# Designing a nanobody against a Burkholderiales M1 peptidase domain

The target is a Burkholderiales protein containing a peptidase M1 alanyl aminopeptidase C-terminal domain.

Target sequence: MAVAIEHPAFKMNNPNRVRSVIHAFCLNNPASFHQADGSGYAFCAESVLALDPINPQVAARLARGLDRWRHFAQPYQGHMLSALKQVAACETLSADVKEVVSKALAS

Starting nanobody, numbered sequentially: QVQLVESGGGLVQVGGSLRLSCVVSGSVTSILRVGWYRQAPGKRREMVADINVFAPDKYAGSVKGRFTISRDNAKKTSYLQMNNVKPEDTGVYYCRLARAPSYWGQGTQVTVSS

Folding the sequences together gives this model.
Amino acid sequence: MAVAIEHPAFKMNNPNRVRSVIHAFCLNNPASFHQADGSGYAFCAESVLALDPINPQVAARLARGLDRWRHFAQPYQGHMLSALKQVAACETLSADVKEVVSKALAS
Amino acid sequence: QVQLVESGGGLVQVGGSLRLSCVVSGSVTSILRVGWYRQAPGKRREMVADINVFAPDKYAGSVKGRFTISRDNAKKTSYLQMNNVKPEDTGVYYCRLARAPSYWGQGTQVTVSS
């Protein structure tokens, strides 16, 4: 969590670098993403919501990082569910992200 | 819950500078999208500047080149640097955290005097 926030891309205001760092953290860095306090999942949800109006397809791919929440033990499962619900609560959610999140919540 | 508190408003001379701050508190892990809005007497609230980390910063045409929006994610704070202020910049300035639903601060008054 703290590593992704402090990454130089956030300081350089470079959207493509920011997207790559967030994507790598949420999808390719399980040790840092799966934190017991749920901070990684909350960060993923916030990133999906910020990215969705810019690039819905990439935002949806990022949201898939929360798909397998039922396969995790507590407290991870509960935090992943909360993150999915945070995204689902957005009234202006793109069809791409809505589909991913709705399927994850239904499964 | 999430709370936003603006500060740094006040009286400033035409051509002067002022820096506004917006501190975000509560259950927020990072500031990925934050904006500044203003409302002059008798007018509607209008966007002044907006950060989305996935896009270039946006500015209202009337403030381009004079105002700069920024954020310090470690402090969960957004700043609006107002340079070369004009009388038409007078109004109440609000920060907005664009979420579902959006969160707003209570506003800080900026008054530009000649």

All structures and binding outcomes here are predictions, with no experimental measurements behind them.

## Design 1: R99Q

Problem: What happens when the nanobody's CDR3 Arg99 becomes glutamine?

Solution: The design is predicted to bind better and becomes the parent, the design that further mutations build on. A salt bridge to the target's helical Glu46 gives way to a hydrogen bond, so a positive charge seems unnecessary here.

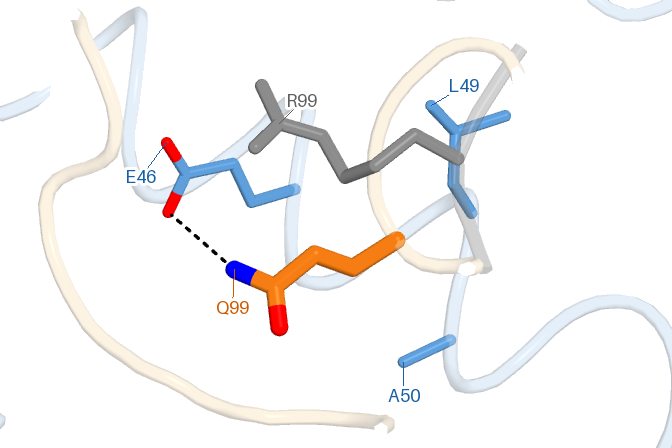
R99Q near target Glu46, Leu49 and Ala50, with the old binder laid onto the new pose (old side chain gray, new orange, target blue). Here and below, any dashes link polar atoms that lie close in one sampled model; the text counts only contacts that most of the models share.

## Design 2: T29A/A55V

Problem: How does shrinking CDR1 Thr29 while enlarging CDR2 Ala55 affect binding?

Solution: The modelled interaction gets weaker, and the parent stays. Ala29 touches target Ala42 and Phe43 and keeps the backbone hydrogen bond to Glu46, but loses threonine's side-chain bond. Val55 meets target Ile54 just as alanine does. Either mutation could be responsible.

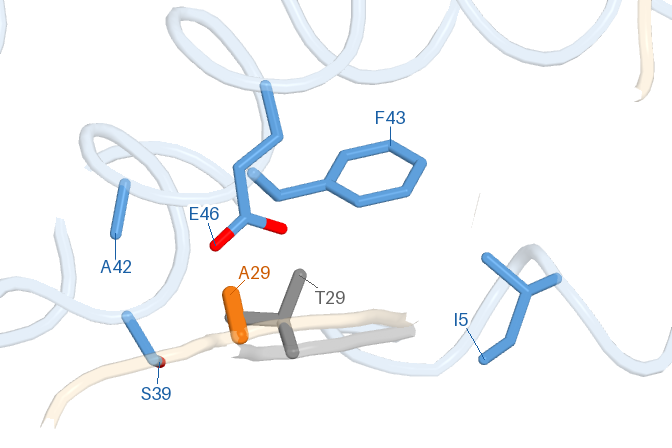
T29A beside target Ala42, Phe43 and Glu46.

## Design 3: F54E/P56L

Problem: What if CDR2 takes glutamate at 54 and leucine at 56?

Solution: The pair is strongly disfavored by the calculation and is dropped. The parent's Phe54 nestles among target Val18, Arg19, Ile22, Ser47, Ala50 and Leu51, while Pro56 only grazes target Pro15. The mutant cannot be placed reliably. A charge in that largely nonpolar pocket is probably costly, though Leu56 may contribute.

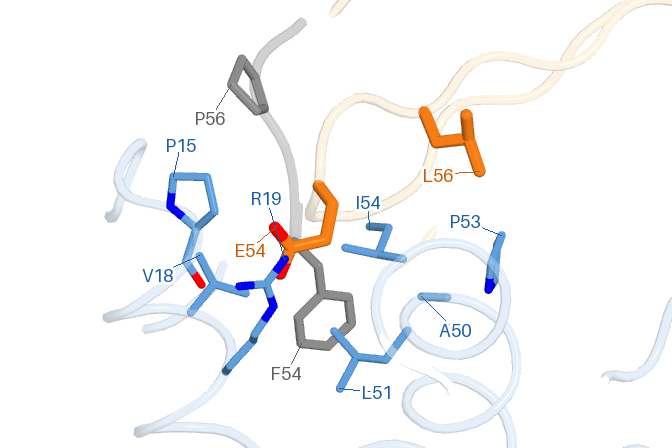
F54E/P56L with target Pro15, Val18, Arg19 and Leu51.

## Design 4: D57S

Problem: Does serine in place of CDR2 Asp57 change anything?

Solution: This is a poorer predicted binder, so Asp57 stays. Aspartate brushes the target's loop residue Asn13, whereas serine makes no lasting contact. Nearby, binder Asn52 loses target Ile54 and Phe54 loses target Ser47, suggesting a small shift in CDR2.

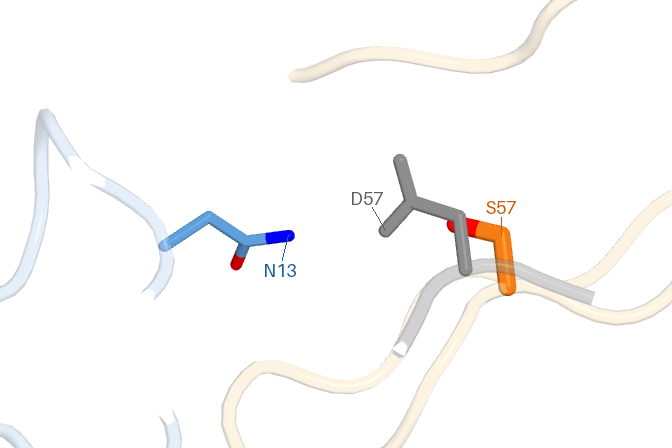
D57S near target Asn13.

## Design 5: F54L

Problem: How does leucine alone fare at the binder's position 54?

Solution: It is predicted to bind far worse, and Phe54 is kept. Again no dependable binding arrangement emerges. Since leucine is also nonpolar, the pocket between the target's helices probably needs the ring's size and flat shape.

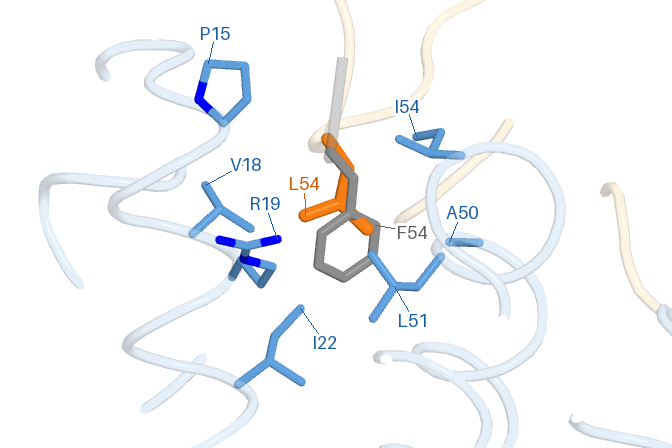
F54L among target Val18, Arg19, Ile22 and Leu51.

## Design 6: S30L/L32S/N52L

Problem: What follows from swapping CDR1's Ser30 and Leu32 and putting leucine at CDR2 position 52?

Solution: The trio is predicted to destabilize the complex and is set aside. The nanobody sits differently. Leu30 reaches target Ile5, Ala42 and Phe43, but Ser32 hydrogen-bonds to Glu46 without leucine's contacts to Phe43 and Ser47. Position 52 trades its hydrogen bond to the target's Ala50 backbone for a backbone bond to Lys11. No single mutation can be blamed.

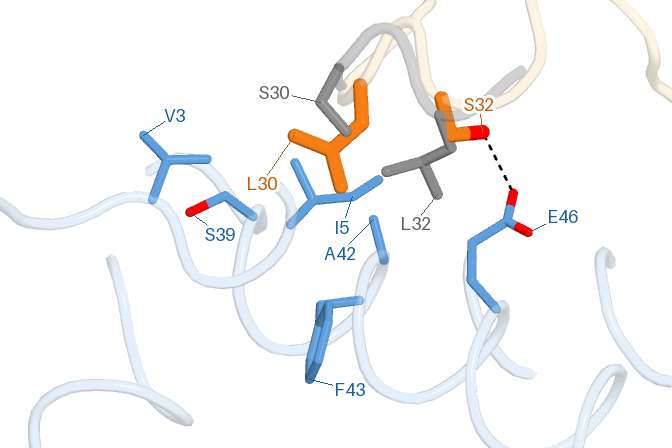
L32S and S30L near target Ile5, Phe43 and Glu46, with the old binder laid onto the new pose.

## Design 7: P101Q

Problem: What does glutamine do in place of CDR3 Pro101?

Solution: Predicted binding is essentially unchanged, and the parent stands. Proline only skims target Gln86 and Ala89, so little seems lost when glutamine makes no consistent contact.

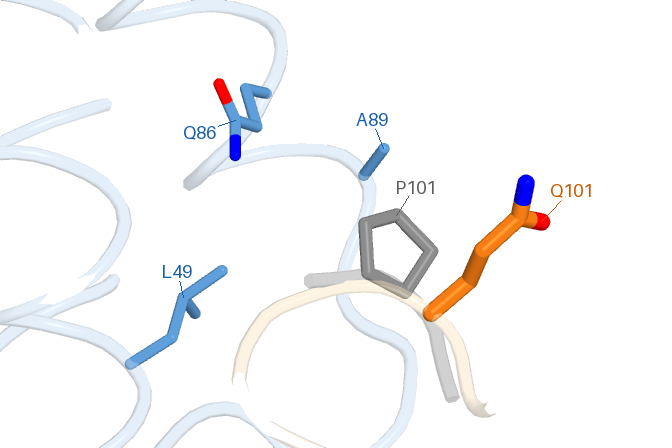
P101Q near target Gln86 and Ala89.

## Design 8: Q99L

Problem: What if the binder's Gln99 becomes leucine?

Solution: The modelled interaction gets stronger, making this the new parent. Leucine rests against target Glu46 instead of hydrogen-bonding to it, and binder Ser30 regains contact with target Phe43. Glutamate has a nonpolar stem, and covering it may be worth more than pairing with its charged tip.

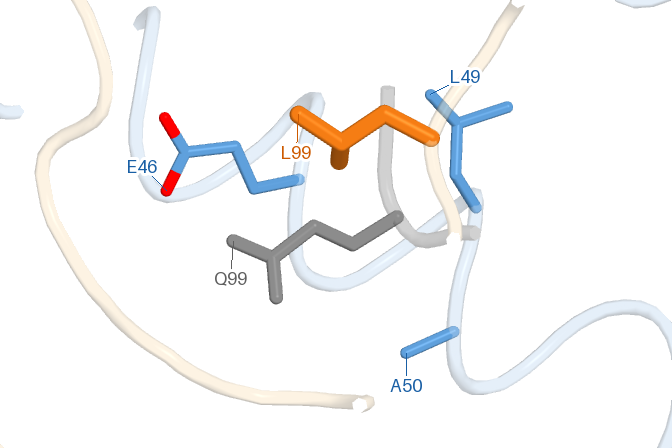
Q99L beside target Glu46, Leu49 and Ala50.

## Design 9: S30Y

Problem: How does a tyrosine at CDR1 position 30 compare with serine?

Solution: The calculation disfavors it, so Ser30 remains. Tyrosine touches target Ile5, Phe10 and Phe43 and hydrogen-bonds to Ile5's backbone. However, the backbone bond to Glu46 disappears, and binder Thr29 leaves target Ala42. The ring may push CDR1 off the helix.

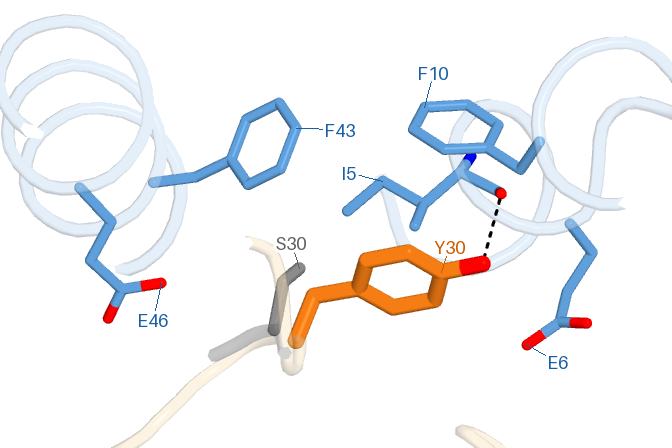
S30Y among target Ile5, Phe10, Phe43 and Glu46.

## Design 10: T29Q/S30A

Problem: What do glutamine at 29 and alanine at 30 do together in CDR1?

Solution: They yield a better predicted binder, which becomes the parent. Gln29 gives up threonine's side-chain hydrogen bond to target Glu46 but extends to Met1, Ser39 and Phe43. Ala30 keeps serine's contact with Phe43, and both backbones still bond to Glu46. Glutamine's reach may help, though neither mutation is tested alone.

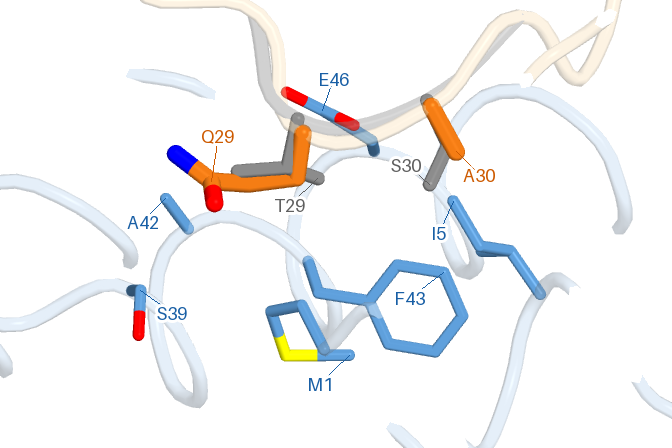
T29Q/S30A with target Met1, Ser39, Phe43 and Glu46.

## Design 11: A100S

Problem: Does adding a hydroxyl to CDR3 Ala100 matter?

Solution: The modelled interaction holds about level, and alanine is retained. Both residues touch target Leu49 and Cys90, and serine also hydrogen-bonds to the backbone of Gln86, Ala89 and Cys90. The cost of stripping water from these groups may cancel the gain.

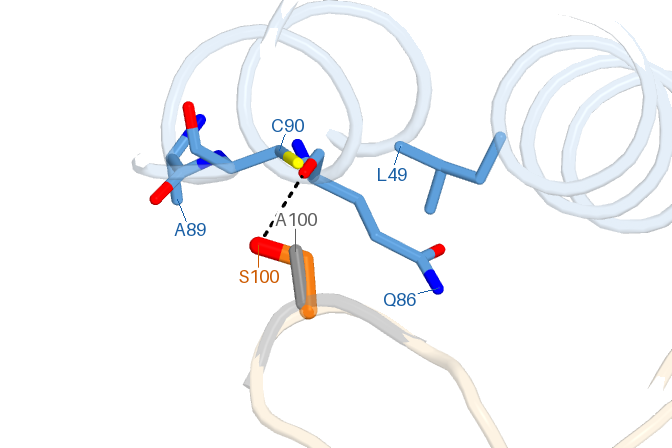
A100S near target Leu49, Gln86, Ala89 and Cys90.

## Design 12: V34I

Problem: What is the effect of lengthening CDR1 Val34 to isoleucine?

Solution: The calculation is largely indifferent, so the parent is unchanged. Neither side chain makes lasting contact with the target.

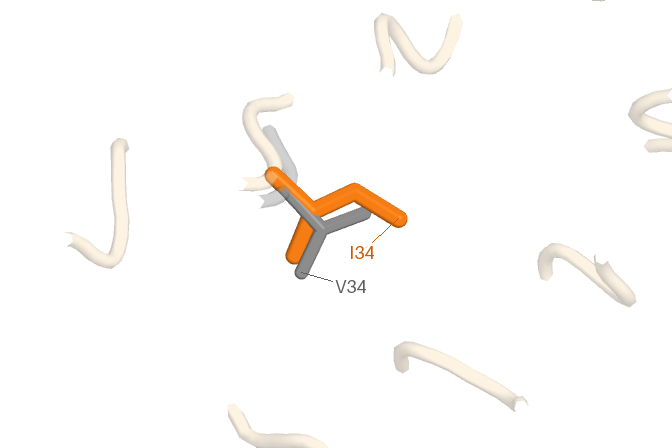
V34I, with no target residue close enough to draw.

## Design 13: D57H/A100F

Problem: What happens with rings at CDR2 position 57 and CDR3 position 100?

Solution: The design is predicted to bind worse and is discarded. His57 settles against target Asn13. Phe100 keeps target Ala89 and Cys90 but exchanges Leu49 for Glu91, while binder Gln29 loses target Met1. Phenylalanine may be too bulky here, but histidine's share is unknown.

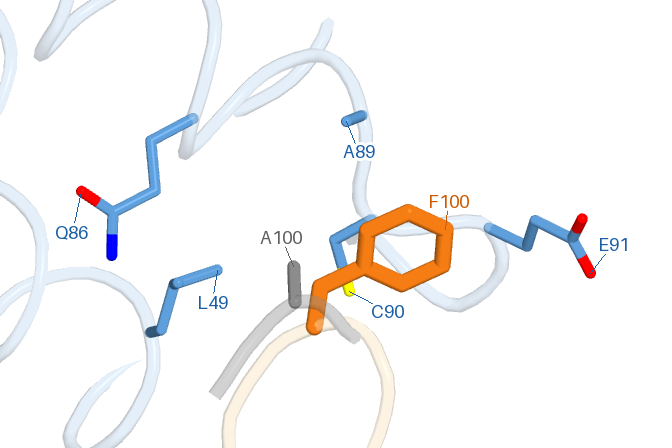
A100F near target Leu49, Ala89, Cys90 and Glu91.

## Design 14: A30L

Problem: How does leucine compare with alanine at the binder's position 30?

Solution: Leucine is predicted to destabilize the complex, so Ala30 stays. It adds target Ile5 and preserves the Phe43 and Glu46 contacts. Elsewhere, binder Gln29, Leu99 and Ala100 lose target Met1, Glu46 and Leu49, respectively. As with tyrosine, bulk here seems to unsettle other contacts.

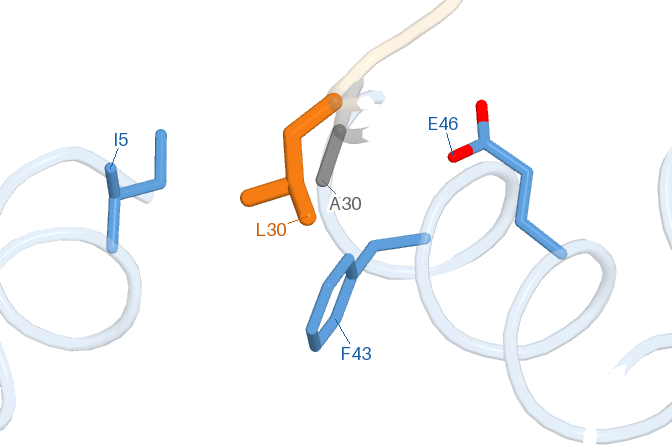
A30L beside target Ile5, Phe43 and Glu46.

## Design 15: V34I/D57I/P101R

Problem: What comes of isoleucines at binder positions 34 and 57, plus arginine at 101?

Solution: The combination is favored by the calculation and becomes the parent. Ile57 lies against target Asn13, which aspartate only brushes, although binder Ala100 loses target Leu49. Ile34 and Arg101 make no persistent target contact. Ile57 is a plausible contributor, but it is not isolated, and histidine also reaches Asn13 in a poorer predicted binder.

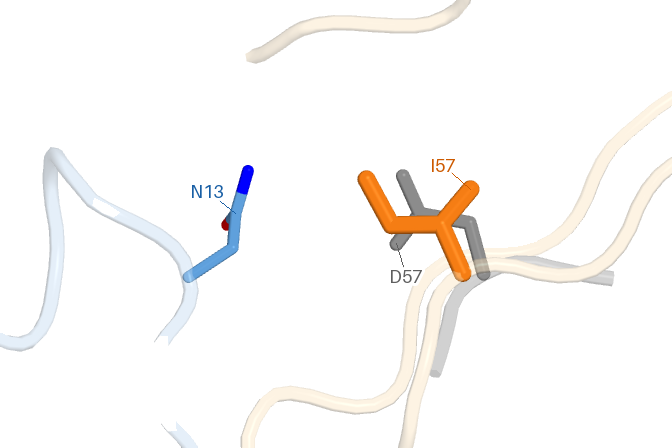
D57I beside target Asn13.

## Design 16: L99P

Problem: What if proline replaces CDR3 Leu99?

Solution: The modelled interaction gets much weaker, and leucine is kept. Pro99 touches target Leu49 instead of Glu46. Proline also restricts the backbone and lacks an amide hydrogen, so it may distort CDR3.

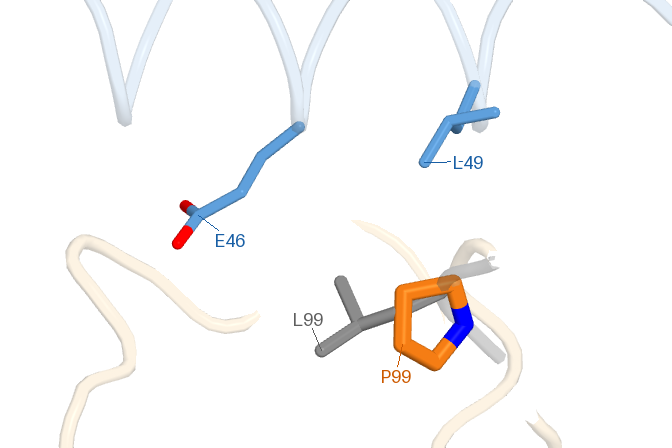
L99P near target Glu46 and Leu49.

## What this target wants

Design 15 is the best overall. It carries T29Q/S30A/V34I/D57I/R99L/P101R and is predicted to bind far better than the starting nanobody, with a confidently modelled interface.

Final sequence: QVQLVESGGGLVQVGGSLRLSCVVSGSVQAILRIGWYRQAPGKRREMVADINVFAPIKYAGSVKGRFTISRDNAKKTSYLQMNNVKPEDTGVYYCRLALARSYWGQGTQVTVSS

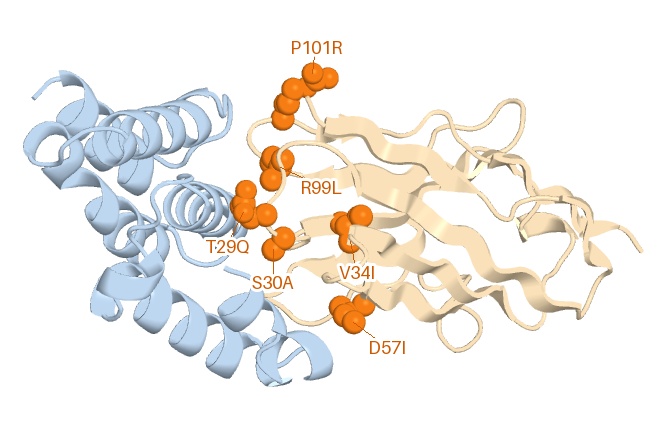
The final complex, with the target pale blue, the binder pale orange and side chains that differ from the start as orange spheres.

The predictions favor keeping the binder's Phe54 in the pocket lined by target Val18, Arg19, Ile22, Ala50, Leu51 and Ile54. Beside it, the best design retains Asn52, hydrogen-bonded to the target's Ala50 backbone.

Along the target helix bearing Phe43 and Glu46, they favor Gln29 paired with a small residue at 30, both bonding to Glu46 through their backbones, with nonpolar Leu32 alongside. At binder position 99, leucine is preferred to glutamine, and glutamine to arginine. Alanine and serine both suit position 100, while Ile57 has support only in combination.

The calculations argue against replacing Phe54 with leucine or glutamate, adding bulk at 30, and placing serine at 57 or proline at 99. Extra contacts at a mutated residue are not enough if the rest of the interface gives way.